# An antibody Fv against a RelE/ParE family toxin

The target was a type II toxin-antitoxin system RelE/ParE family toxin from Bacteroidota.

Target sequence: MRYKLIIQPEVFEDIQQGIDWYNSRQKGLGKRFFNAVQHEYKTLRVNPGFQVRYDEVKCLPVKKFPYMIHYYINEESKTVVIMGVINTYLNPSIWEKRTGKIN

Starting Fv, numbered sequentially along each chain: VH: QVQLQQSGAELMKPGASVKISCKATGYTITSGQVEWVKQRPGHGLEWIGEIIPIYSLTHYNEKFKGKATFTADKSSNTAYMQLSSLTSEDSAVYYCARGGLYDDPEKFYWGQGTSVTVSS VL: DIKMTQSPSSMYASLGERVTITCKASQDVDDELNWFQQKPGKSPKTLIYRATDLFDGVPSRFSGSGSGQDYSLTISSLEYEDMGIYYCLQHYDDLYTFGSGTKLEIK

A model of the two together, with the target as the first chain:
């Protein structure tokens, strides 16, 4: 069973910021960060879990990086909606702004 | 329709450089990834690498590091591959191919190919 | 590097025959496998992506199957236009690798 991924516009900026940060720390590290996120997307296409509540936002850790992929599942359309790729240590208020897009 | 139009055939001398273009129509180049592939006469297909234009990210097959350089021009919706220090081993047909960035990244659309001939 | 072992390297088959071409990966590639067809003097054409998904406009006589390390392309009833060279590609890891190709000729 495969799910379609839908990427919210904010996620492109999340990824760009991560790429820029890691490239500033070590040349080529931004590419490794990008690849790690893309690898987790492959997992979400196959096994995202299941939606307990209509408005539940789920999280998947990005292996080897302190980031979480925030998403929800529309089982009717077999769609995983990626809402954010956010540093684990950031303030939750960023997330509250984005949750209004679930509906 | 997603289409990739590559630049025309090139006859080159050893030691020169060549730049192959891959113009996208039917989509904005930043919505996908561009793959580059080499095929020598009588040989199979060999992946050179890719560019992800929205992030200006490149990834090269180690065999082609220093040989190939990828760029993209968002305003002309065109990806480029430059091959440097040409030798007879670089004589091949070169293809670009497009996959989606997140919407079916594996669903490849192919350009028509660019023949490069390096003669002594 | 993930090595792709494609079999057979060449084959002859009759019109209407069922044809199967295989690719074995040196490790699990998690269905990140494509099949391409290349006719003489033409660019490659995607037949199958994600191991089993049919590319737009490809006839339904083509199908992909397999998982893990073992993948197959099947033509249920060979037609004259199917003559050409078939390649698999894995794009699971950072280095994409093709199979060596299968030349399909019609008796």

All structures were generated by modelling, and every effect on binding was predicted from those interfaces, not measured.

## CDR-H2 and CDR-H3

The first design carried heavy-chain L57Q, and predicted binding diminished. The CDR-H2 leucine had rested against target I19, K31 and F34, whereas with glutamine the complex could not be modelled reliably. A polar amide was probably a poor match for this largely hydrocarbon surface, and leucine was retained.

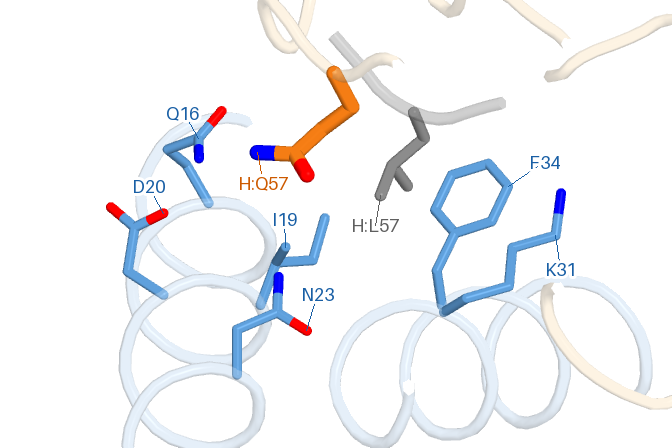
Heavy-chain L57Q near target I19, K31 and F34, with the old side chain gray, the new one orange and target residues blue. Dashes in these pictures mark polar contacts in a single prediction; some don't hold up in repeat predictions, and the text doesn't count them.

Benchmarked against the starting Fv, heavy-chain L101N ranked far lower for predicted binding. This CDR-H3 leucine had only grazed target F34 and Q38, and the asparagine design yielded no dependable binding geometry. Such light contact hardly explained the loss, although leucine may also have supported the loop's shape.

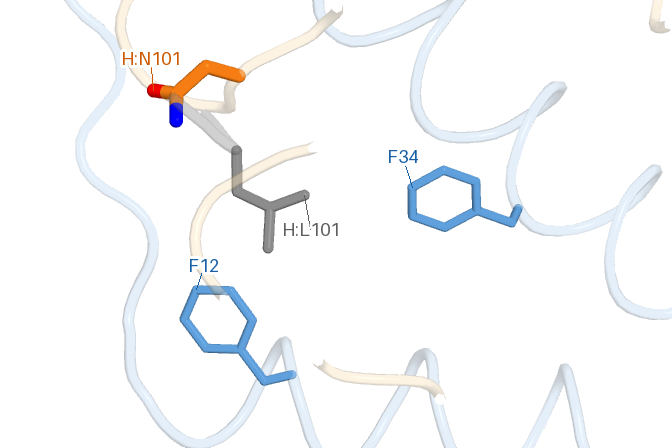
Heavy-chain L101N near target F12 and F34.

With heavy-chain Y55L+H59Q, modelled engagement faded sharply. In CDR-H2, Y55 had covered target I15, Q16, I19 and F34, while H59 lay against target K31. The altered Fv could not be placed with confidence. Losing a broad aromatic face was a plausible cause, but the two changes could not be separated, and neither was kept.

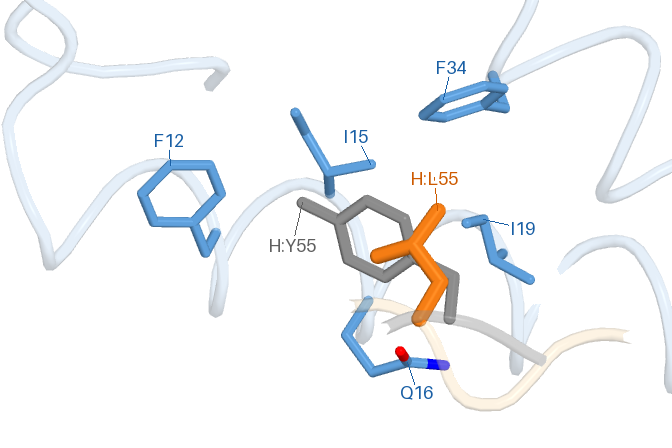
Heavy-chain Y55L near target F12, I15, Q16, I19 and F34.

## CDR-L1 and CDR-L2

With light-chain E32D+R50Q, the binder was predicted to hold the target more firmly. In CDR-L1, E32 had simply leaned on target K42, whereas the shorter aspartate formed a salt bridge with it. In CDR-L2, R50 had put a positive charge beside target R2, and glutamine preserved the contact without the like charge. Either effect could have helped, and the pair became part of the best design so far.

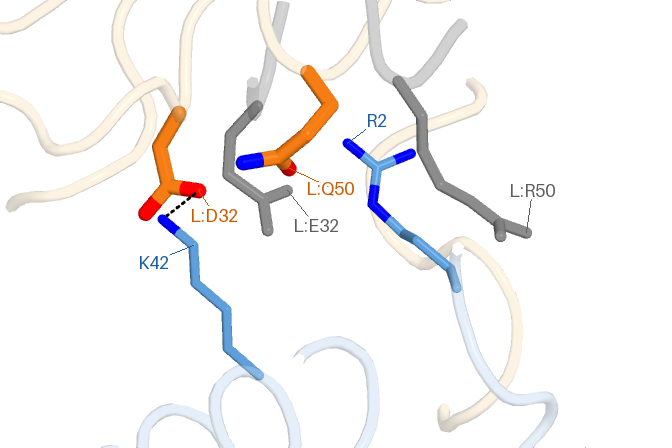
Light-chain E32D and R50Q with target K42 and R2.

## Across the heavy-chain loops

Taken together, heavy-chain G32S+Y55F appeared to disfavor binding strongly in the model. Position 32, in CDR-H1, had no persistent target contact as either residue. Phenylalanine at 55 kept the tyrosine's partners and added target F12. These contacts did not account for the drop, and the pair was discarded.

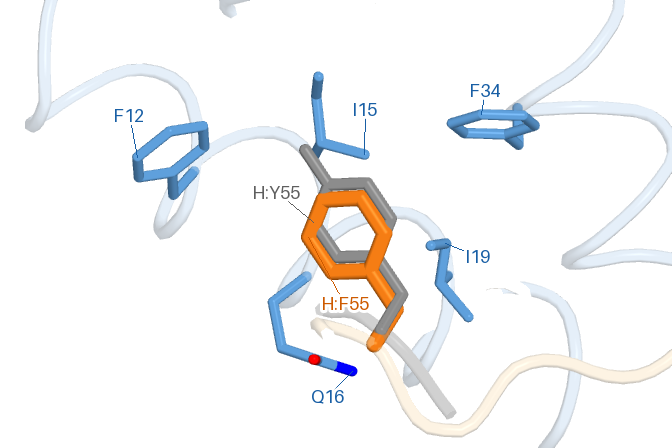
Heavy-chain Y55F beside target F12, I15, Q16, I19 and F34.

The next design combined heavy-chain Y55F+G99K, and predicted binding was enhanced. F55 again added target F12 to its hydrophobic neighbors. Position 99, in CDR-H3, made no lasting contact with the target before or after, so any contribution from lysine was presumably indirect. Both changes were carried forward, although this comparison could not divide the credit.

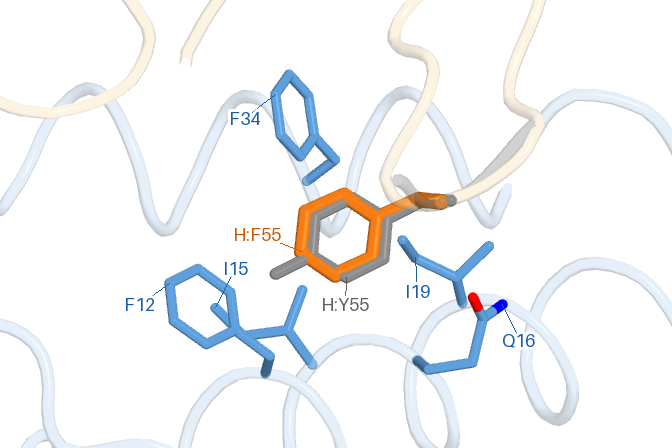
Heavy-chain Y55F among target F12, I15, Q16, I19 and F34.

Against this new best design, heavy-chain D103G ranked lower for computed binding. The CDR-H3 aspartate had no stable target partner, and glycine only brushed target L5 and R45. Nearby, heavy-chain Y102 gained contacts with target I15 and Q38, but heavy-chain L101 lost a backbone hydrogen bond to target Q38, and heavy-chain P105 left target R45. Glycine's flexibility may have let the loop settle less favorably, so aspartate stayed.

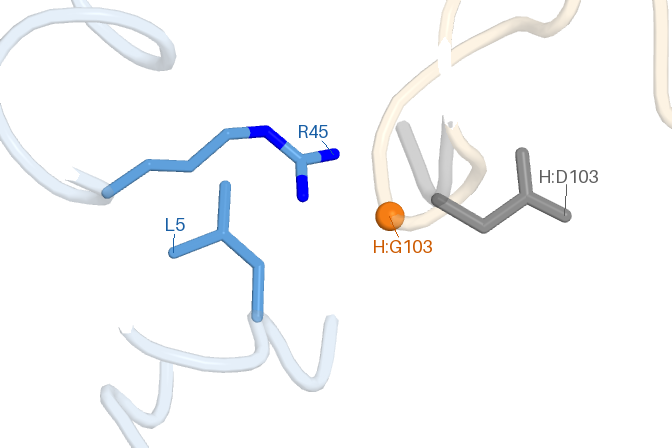
Heavy-chain D103G near target L5 and R45.

The engagement of the heavy-chain I52M+F55Y design was predicted to weaken. Methionine touched target K31 and F34 just as isoleucine had in CDR-H2, and tyrosine kept all of phenylalanine's partners. The unchanged contacts offered no explanation. A more flexible chain at 52 or the added hydroxyl at 55 might have been responsible, and both were set aside.

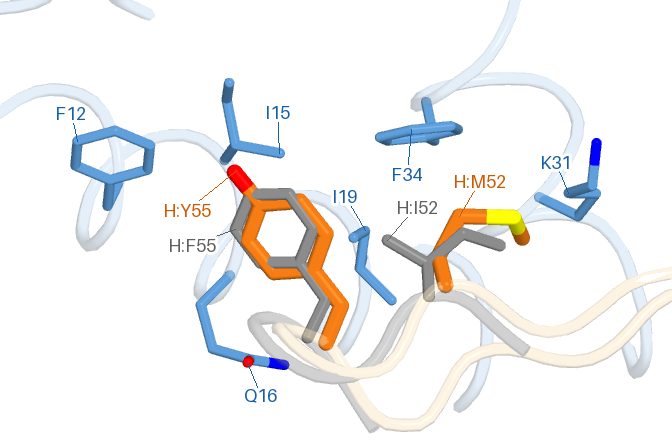
Heavy-chain I52M and F55Y near target F12, I15, Q16, I19, K31 and F34.

With heavy-chain L57Y+P105D, the modelled binder held the target less firmly. Tyrosine kept target I19 and K31 and hydrogen-bonded to the K31 backbone, but lost F34. In CDR-H3, aspartate gave up proline's contact with target R45 and formed no salt bridge in return. Heavy-chain K65 also came near the like charge of target K27. Any of these could have contributed, and the pair was dropped.

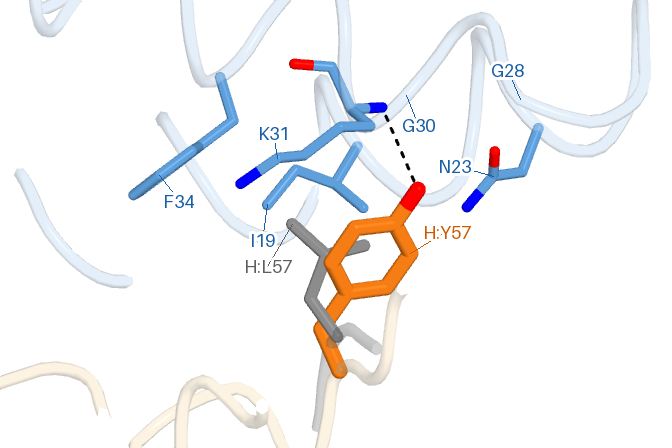
Heavy-chain L57Y near target I19, N23, K31 and F34.

Taken on its own, heavy-chain G32S appeared roughly neutral for predicted binding and was not adopted. Neither residue engaged the target consistently. This design differed from the much weaker G32S+Y55F design only in having heavy-chain K99, which suggested that the lysine mattered, at least alongside serine, despite having no target contact of its own.

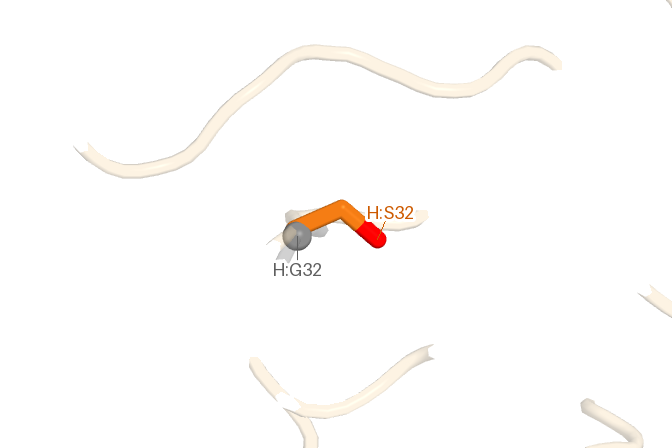
Heavy-chain G32S, with no target residue close enough to be drawn.

## Light-chain positions 32 and 92, and heavy-chain position 55

Light-chain D32E restored the original glutamate, and predicted binding was essentially preserved. The salt bridge to target K42 gave way to a hydrogen bond with target H39. Either acid therefore seemed acceptable, which pointed to light-chain R50Q as the likelier source of the earlier paired gain. Aspartate remained in the best design so far.

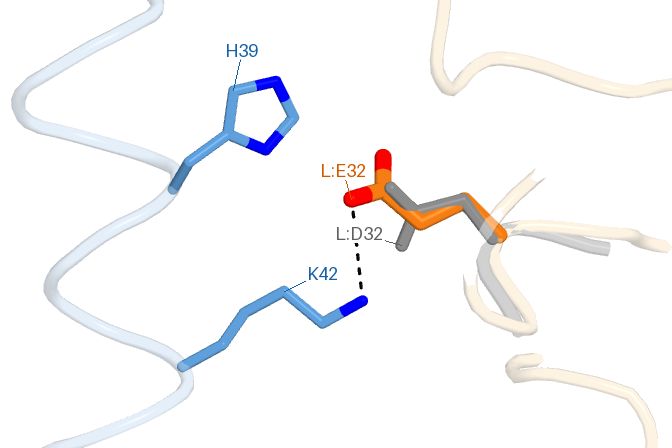
Light-chain D32E near target H39 and K42.

Compared with the best design so far, light-chain D32Q+Y92P ranked lower for predicted binding. Neutral glutamine made only marginal contact with target K42, and proline in CDR-L3 lost the tyrosine's contact with target H39. A new hydrogen bond from light-chain Q50 to target R2 did not compensate. The missing charge or proline's backbone constraint could have been the cause, and neither change was kept.

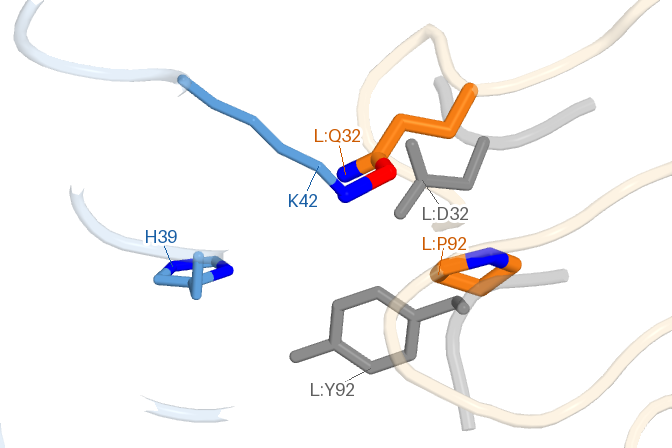
Light-chain D32Q and Y92P near target H39 and K42.

For heavy-chain F55Y + light-chain Y92D, computed engagement remained about steady, and the best design so far stood. Tyrosine at 55 contacted the same residues as phenylalanine, while aspartate at 92 lost touch with target H39. Unless the two effects cancelled, either ring served at 55 and the H39 contact was dispensable. By inference, heavy-chain G99K and I52M became the likelier causes of the gain and loss in their respective pairs.

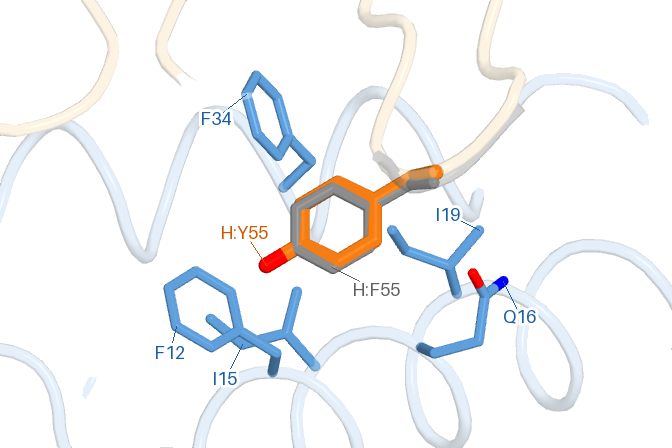
Heavy-chain F55Y against target F12, I15, Q16, I19 and F34.

## CDR-H3 and CDR-L3

With heavy-chain E106D, the binder was expected to grip the target more firmly. The CDR-H3 glutamate had just skimmed target R45, and aspartate made no regular contact at all. Elsewhere, light-chain Q50 gained a hydrogen bond to target R2, while heavy-chain L101 lost its backbone bond to target Q38. This exchange did not clearly explain the improvement, which may have reflected a small shift in the loop. The change was carried forward.

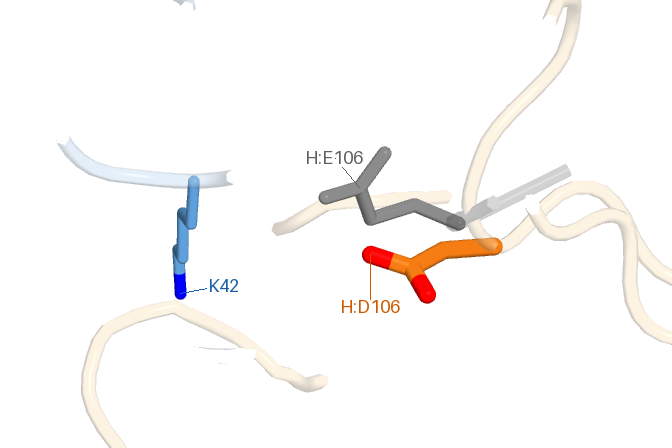
Heavy-chain E106D with target K42.

By itself, light-chain D94Q appeared binding-neutral in the prediction. The CDR-L3 aspartate had formed a salt bridge with target R32 and a hydrogen bond with target N35. Glutamine lost the N35 bond but lay against R32 and hydrogen-bonded to it. A neutral polar partner apparently sufficed for this arginine, though it offered no advantage and aspartate was retained.

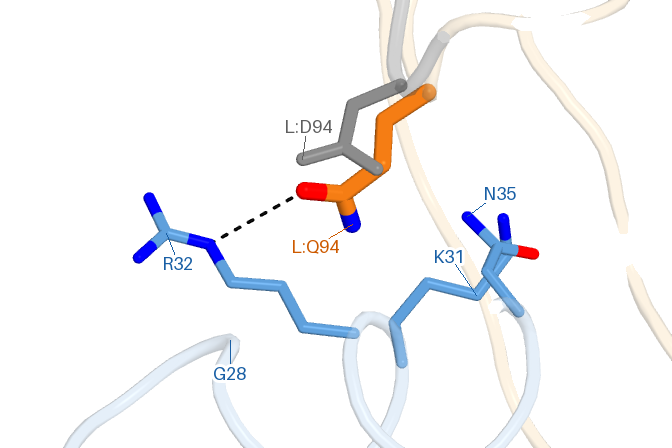
Light-chain D94Q near target R32 and N35.

## Positions 55 and 57 of CDR-H2

Heavy-chain F55Q+L57Y came next, and predicted binding diminished. Glutamine still touched target I15, I19 and F34 and hydrogen-bonded to target Q16 and the F12 backbone. Heavy-chain S56 also gained a backbone bond to target Q16. Tyrosine at 57, however, again lost target F34, and heavy-chain K65 again approached target K27. Contacts with target K31, K42 and R45 were lost elsewhere. The added hydrogen bonds seemingly could not offset these losses, but the cost could not be assigned to either change, and both were discarded.

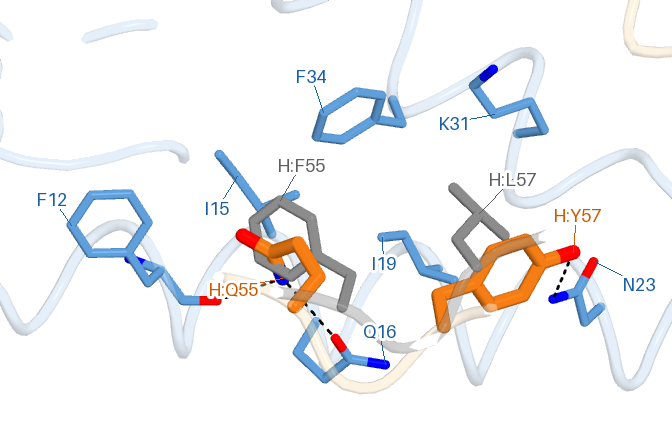
Heavy-chain F55Q and L57Y near target F12, I15, Q16, I19, K31 and F34.

Set against the best design so far, heavy-chain L57W ranked far lower for modelled binding. Tryptophan kept leucine's partners and added target G30, yet heavy-chain E50 and I52 no longer rested on target K31. Heavy-chain L101 lost its backbone bond to target R45, and heavy-chain K65 neared target K27. New contacts from heavy-chain Y102 to target Y41 and light-chain Y92 to target N35 did not make up for this. The bulky ring probably displaced its neighbors. Together with the glutamine and tyrosine designs, this suggested a site suited to a medium-sized aliphatic side chain.

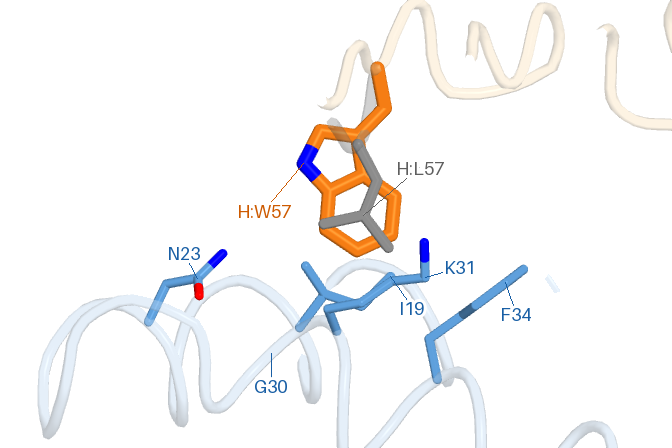
Heavy-chain L57W near target I19, G30, K31 and F34.

## The assembled interface

The best design overall carried heavy-chain Y55F+G99K+E106D and light-chain E32D+R50Q. It ranked far above the starting Fv for predicted binding, and its interface was modelled with confidence.

Final Fv: VH: QVQLQQSGAELMKPGASVKISCKATGYTITSGQVEWVKQRPGHGLEWIGEIIPIFSLTHYNEKFKGKATFTADKSSNTAYMQLSSLTSEDSAVYYCARKGLYDDPDKFYWGQGTSVTVSS VL: DIKMTQSPSSMYASLGERVTITCKASQDVDDDLNWFQQKPGKSPKTLIYQATDLFDGVPSRFSGSGSGQDYSLTISSLEYEDMGIYYCLQHYDDLYTFGSGTKLEIK

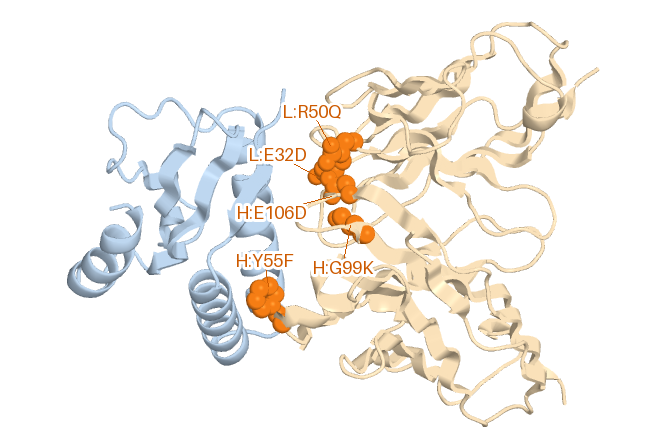
The whole final complex, with the target pale blue, the binder pale orange and side chains that differ from the start as orange spheres.

The predictions favored a close-fitting hydrophobic core over target F12, I15, I19 and F34. Heavy-chain I52, I54 and L57 supplied aliphatic side chains around an aromatic ring at 55, where phenylalanine and tyrosine both seemed suitable. Heavy-chain L101 covered target F34, Y102 covered target I7 and F12, and both made backbone hydrogen bonds to target R45, against which heavy-chain P105 rested. Heavy-chain K99, D103 and D106 were favored without steady target contacts, perhaps because they shaped CDR-H3.

Around that core, the models favored acidic or neutral polar partners for the target's basic residues. Heavy-chain E50 paired with target K31, light-chain D30 and D32 with target K42, and light-chain Q50 and D53 with target R2. Either acid served at light-chain 32, and either aspartate or glutamine at light-chain 94, facing target R32.

The predictions argued against polar or bulky replacements for heavy-chain L57, asparagine at heavy-chain 101 and glycine at heavy-chain 103. On the less direct evidence of paired changes, they also disfavored losing the ring at heavy-chain 55, methionine at heavy-chain 52 and a positive charge beside target R2.